The starting design was a 78-residue helical minibinder against the 24 kDa subunit of NADH dehydrogenase (ubiquinone) from Bacillota.

Target sequence: MVVTICVGSSCHLKGSREIITRLETLITENKLKSKVELNGAFCMGQCVKGVCIKLDGEPFSLTPKDTDSFFHGEILRRLT

Starting design: SPEDQAILGSYSEAELKKILDAIQELAMAKMIERKGLKDSYSFRDIFDVMEDVAEENPEYAEVTMAIVNLLRADLFPN

In silico complex, binder last:
Amino acid sequence: MVVTICVGSSCHLKGSREIITRLETLITENKLKSKVELNGAFCMGQCVKGVCIKLDGEPFSLTPKDTDSFFHGEILRRLT
Amino acid sequence: SPEDQAILGSYSEAELKKILDAIQELAMAKMIERKGLKDSYSFRDIFDVMEDVAEENPEYAEVTMAIVNLLRADLFPN
């Protein structure tokens, strides 16, 4: 599974670093480091509602407060 | 580090946006030159490119390296 997080200028200001940090913690705590790859992308300038994220190419838009729900509802659920 | 967080916090949001836009353009161009246009890149490749942007562009070095240092610590903790 590849999770791609936008690290472009607009997404940085919307909290992409906070999302990356929280996802890395959750992946480690759930012993998924061998199953989940965190990659980056430069922003395409279309991050209207939040930080752009792709999960195996499927697009999502998150704020930092959505990170735990995204991890459990999308990442963890697909791996278990 | 606290020092890297303080660097980023010393700018207004508008100032930081302008600086980050310039860094993004330089980093994208260098990444495309080295790795081609892709949907995603490894964070190691992103850091390598950003470090070279900082070396080549002293006016952006402080902000660029603050971001690299913070993300590297988050993704590769000891």

The binder's second helix lay along target S9, H12, L13 and F42. In the following loop, Y41 made a backbone hydrogen bond with target G40. F43, on helix 3, sat against target V7 and the L38–G40 strand, while helix 4 covered target R17, which formed a salt bridge with binder D74. All structures and binding effects here were computed and would need experimental confirmation.

## Candidate 1: Q24E

Q24E left predicted affinity about as it was. Glutamate kept this helix 2 position's hydrogen bonds to target S9 but lost the one to the target C43 backbone, probably because a carboxylate lacks the amide's hydrogen-bond donor. Q24 stayed.

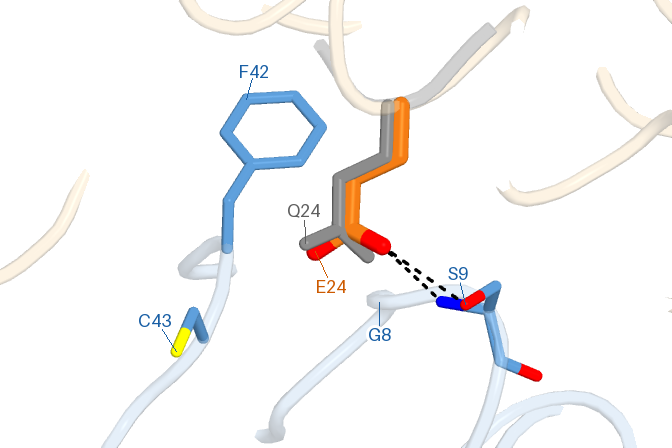
Q24E, with the old side chain gray, the new one orange, and target G8, S9, F42 and C43 blue. Here and below, any dashes link polar atoms that lie close in one sampled model; the description keeps to bonds found in a majority of the models.

## Candidate 2: S42M

Next to the starting design, the S42M variant was predicted to bind about equally well. The loop serine grazed target N39, and methionine added only a glancing contact with target E37. It was not adopted.

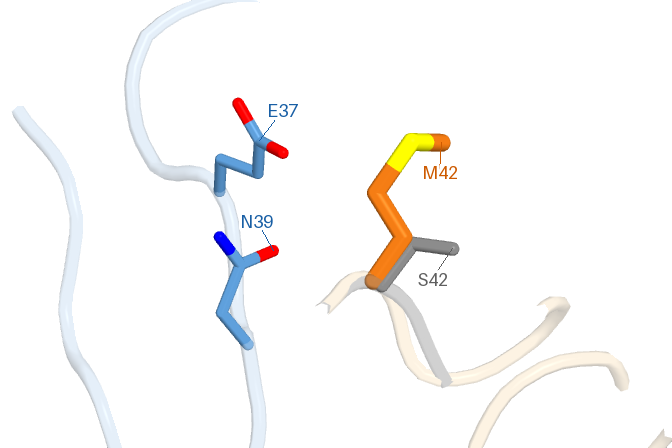
S42M beside target E37 and N39.

## Candidate 3: L75V

For L75V, the computed binding verdict was favorable, and this became the working design. On helix 4, leucine had rested against target I20, whereas valine only brushed I20 and E24. Binder L71 gained contact with target V7 and binder S40 a hydrogen bond to target T4, although Q24 lost one to target S9. The smaller side chain may have let its neighbors settle closer.

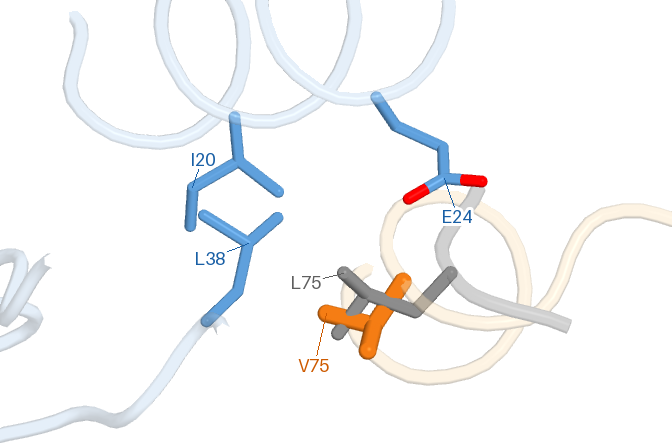
L75V with target I20, E24 and L38.

## Candidate 4: K17N, I46S and V75R

I'd call K17N, I46S and V75R together a heavy loss for predicted binding. K17 had lain against target S10 and L13, I46 against target G40 and F42, and V75 near target I20. The variant could not be placed reliably, so its contacts were unknown. Lost nonpolar packing was plausible, but no single substitution could be blamed.

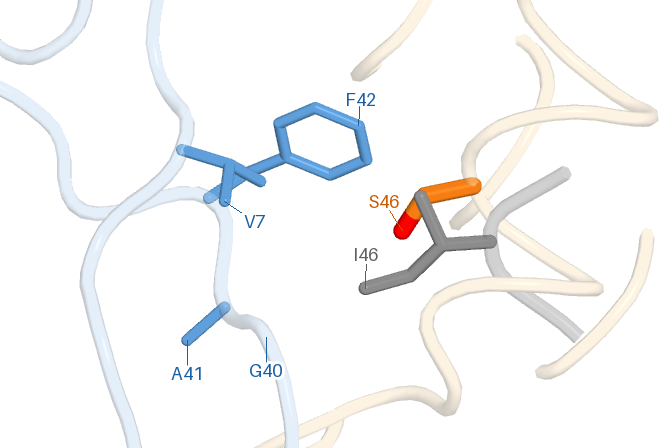
I46S with target V7, G40, A41 and F42.

## Candidate 5: S42M

With V75 in place, S42M moved predicted binding in neither direction. Methionine again skimmed target E37 and N39, and binder Q24 regained its hydrogen bond to target S9. The working design kept serine.

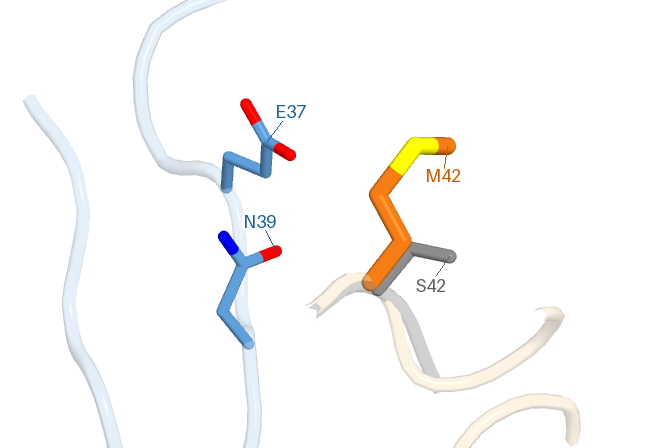
S42M near target E37 and N39.

## Candidate 6: K17R, S40A and V75A

The variant with K17R, S40A and V75A, set against the working design, was a far weaker predicted binder. Arginine kept contact with target L13 but not S10. Lacking a hydroxyl, A40 gave up the hydrogen bonds to target T4 and N39. A75 met target E24, while binder D74 lost its bond to target T21. The missing hydrogen bonds may have mattered, though the substitutions were not tested separately.

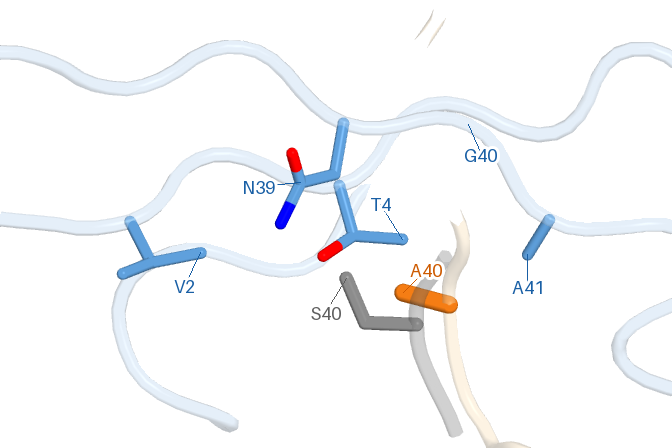
S40A with target T4, N39 and G40.

## Candidate 7: A27M

A27M sharply weakened predicted affinity. Both side chains contacted target F42 from helix 2, but with methionine, binder E13, S40 and L71 lost interactions with target L13, T4 and V7, respectively. Such scattered losses suggested that extra bulk in a tight space shifted the whole binder.

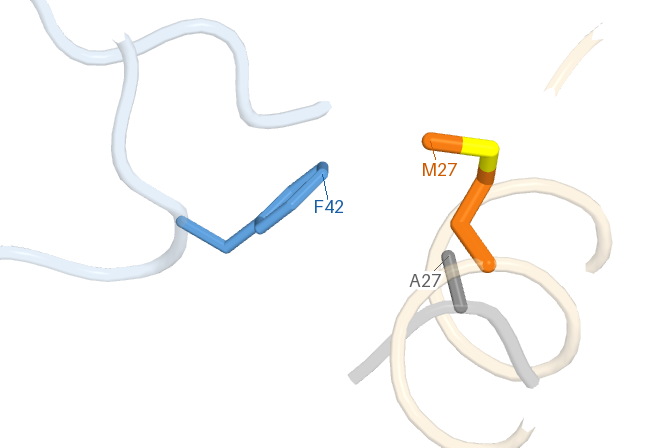
A27M against target F42.

## Candidate 8: L71V

Compared with the working design, the L71V variant was predicted to bind far worse. Leucine had spanned target V7 and R17 from helix 4, while valine scarcely reached R17. Binder E13 and S40 also lost interactions, although D74 gained packing against target T21. This position seemed to need leucine's reach.

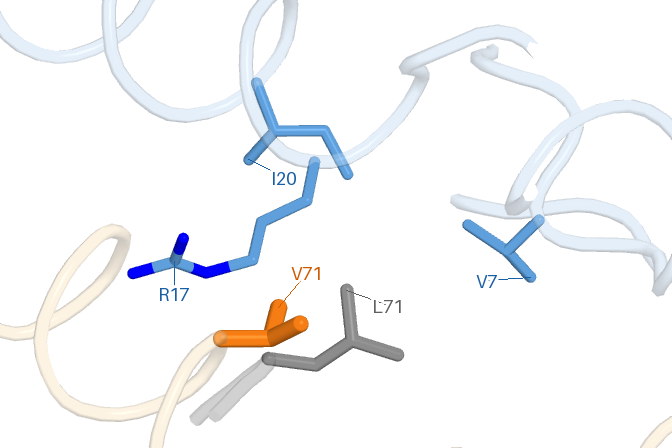
L71V with target V7, R17 and I20.

## Candidate 9: F43M

On F43M, the modelled binding verdict was strongly unfavorable. The ring had covered target V7, L38, N39 and G40, of which methionine retained only N39. Nearby, binder S40 lost both hydrogen bonds. A flexible chain apparently could not replace the broad, flat surface of phenylalanine.

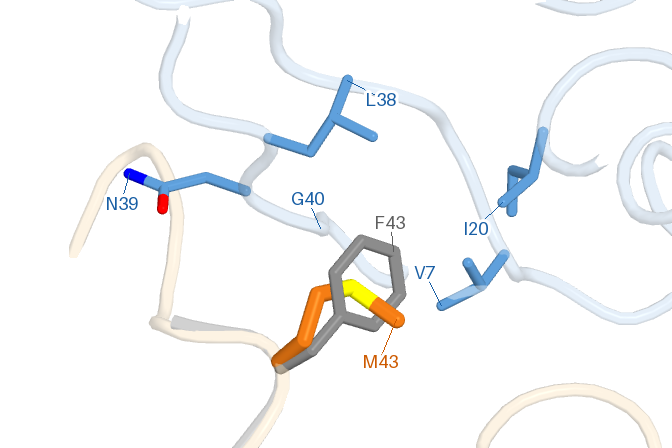
F43M with target V7, I20 and L38–G40.

## Candidate 10: I67M

I'd count I67M a win for predicted binding, and it joined the working design. Isoleucine had made no lasting contact from helix 4, but methionine reached target H12. Laying a longer, unbranched chain against that histidine seemed to outweigh the contacts lost between binder L16 and L20 and target L13, and between binder L71 and target V7.

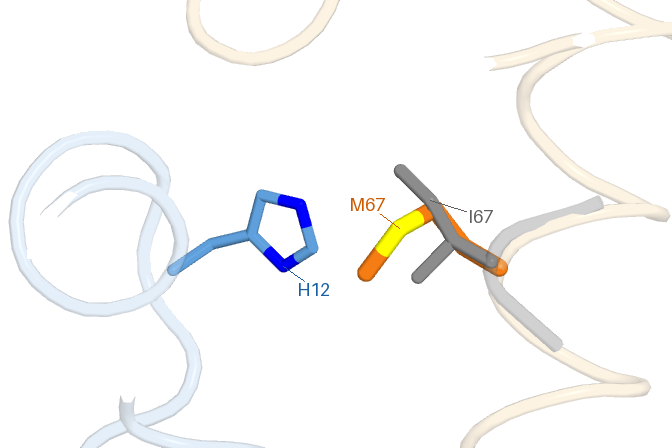
I67M beside target H12.

## Candidate 11: P2N, E33A and S42M

Together, P2N, E33A and S42M moved predicted binding upward, and all three were carried forward. Binder positions 2 and 33, on helices 1 and 2, had no persistent target contact before or after. Methionine once more added a light touch on target E37. The contacts did not explain the gain.

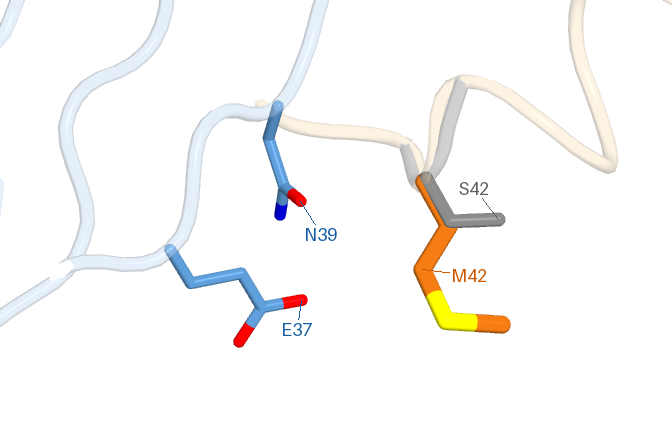
S42M alongside target E37 and N39.

## Candidate 12: M42S

The M42S variant, set against the working design, was a roughly equivalent predicted binder. Serine grazed only target N39, and binder Q24 lost contact with target G8. This reversal suggested that the preceding gain came from P2N, E33A or both. M42 stayed.

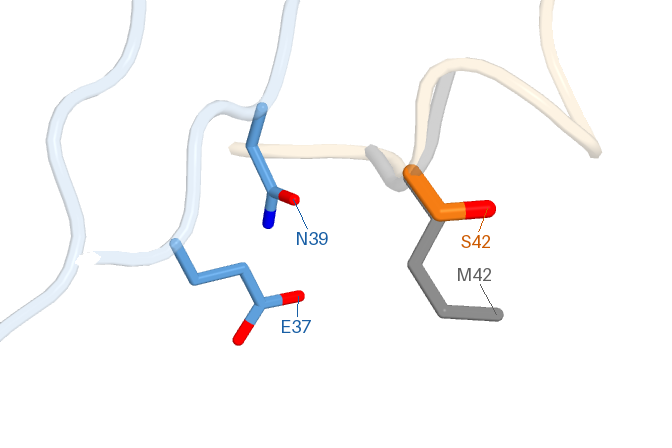
M42S with target E37 and N39.

## Candidate 13: M67Y

M67Y left predicted affinity essentially unchanged. Tyrosine kept the contact with target H12, reached target R17, and hydrogen-bonded to H12 and the target V7 backbone. The cost of stripping water from its hydroxyl may have offset those bonds. Methionine was retained.

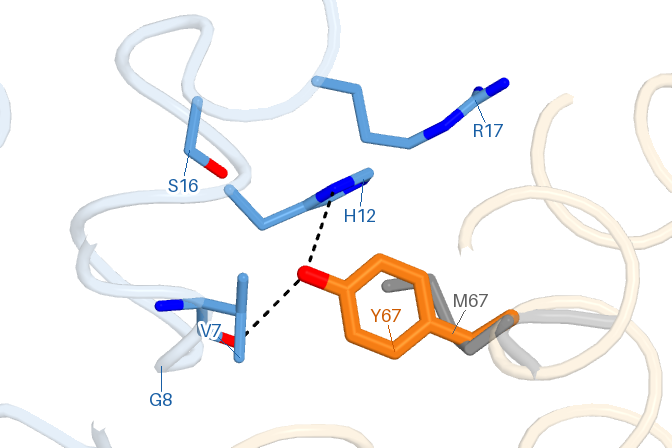
M67Y with target V7, H12 and R17.

## Candidate 14: D39G, M42F and D74I

Next to the working design, the variant with D39G, M42F and D74I was expected to bind much worse. Two salt bridges disappeared, from binder D39 to target K54 and from binder D74 to target R17, as did the hydrogen bond to target T21. The new phenylalanine lay against target E37, and the isoleucine against target R17, I20 and T21. Nonpolar contact probably compensated poorly for the charge pairs, though each substitution's share was unresolved.

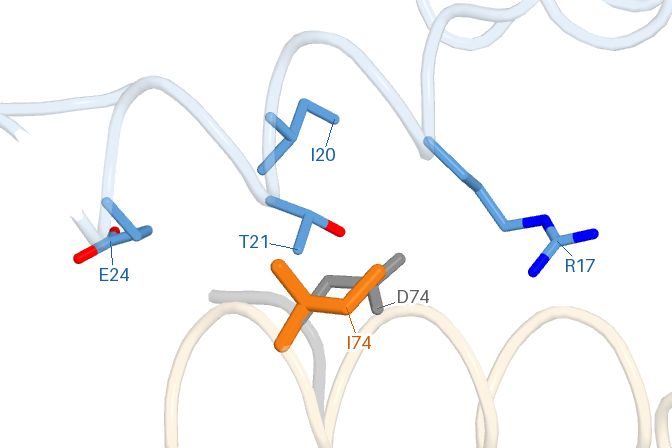
D74I with target R17, I20, T21 and E24.

## Candidate 15: Q5E, M42S and F43W

For Q5E, M42S and F43W, the predicted verdict was markedly unfavorable. On helix 1, glutamate turned a hydrogen bond with target R17 into a salt bridge. Tryptophan kept phenylalanine's contacts, adding target I20 and a bond to the target L38 backbone. However, binder S40 lost both hydrogen bonds and Q24 lost one. M42S alone had been neutral, so the larger ring may have displaced the loop, but Q5E could not be excluded.

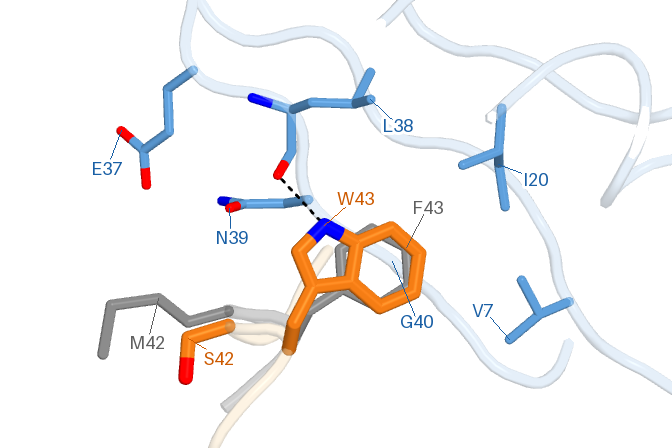
F43W and M42S with target V7, I20 and E37–G40.

## Candidate 16: Q5W, F43L and D74W

I'd call Q5W, F43L and D74W a large combined loss for predicted binding. No dependable bound arrangement emerged. The substitutions removed both polar partners of target R17 and the aromatic ring against the target strand, any of which might have contributed.

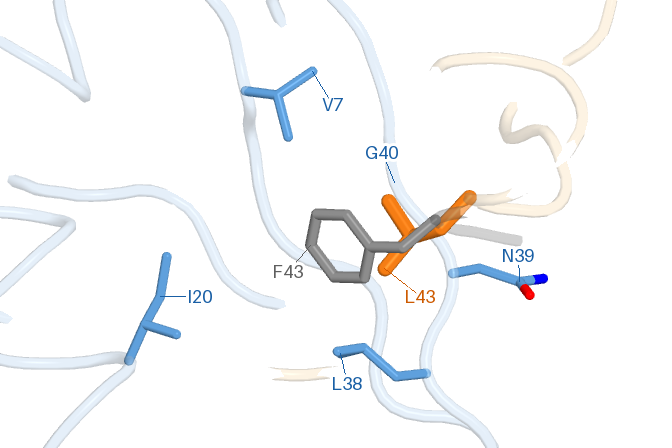
F43L with target V7, I20 and L38–G40.

## The final design and what the target favored

Candidate 11 was best overall, carrying P2N, E33A, S42M, I67M and L75V. It was predicted to bind far better than the start, with a confidently modelled interface.

Final design: SNEDQAILGSYSEAELKKILDAIQELAMAKMIARKGLKDSYMFRDIFDVMEDVAEENPEYAEVTMAMVNLLRADVFPN

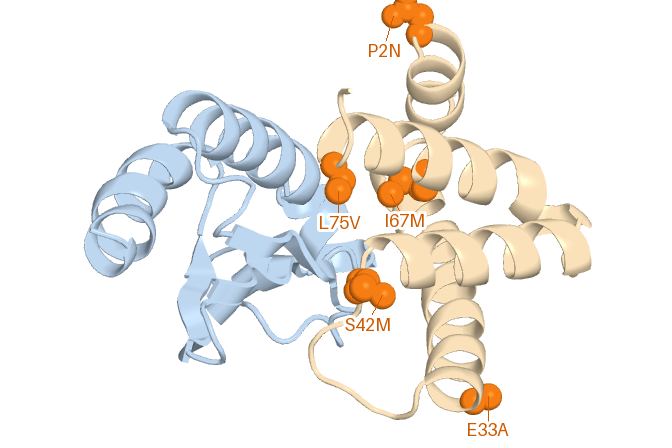
The final complex, with the target pale blue, the binder pale orange, and side chains that differ from the start as orange spheres.

The predictions favored closely sized nonpolar residues on the binder: phenylalanine at 43 against target V7 and L38–G40, leucine at 71 against target R17, and a small alanine at 27 facing target F42. Methionine or tyrosine at 67 reached target H12, and valine suited 75 better than leucine. Binder position 42 accepted serine or methionine, and 24 accepted glutamine or glutamate beside target S9.

They also favored keeping binder S40 for hydrogen bonds to target T4 and N39, I46 against target G40 and F42, and the acids D39 and D74 opposite target K54 and R17, although that evidence came only from combined substitutions. The clearest things to avoid were added bulk at binder position 27, a shorter chain at 71 and loss of the ring at 43.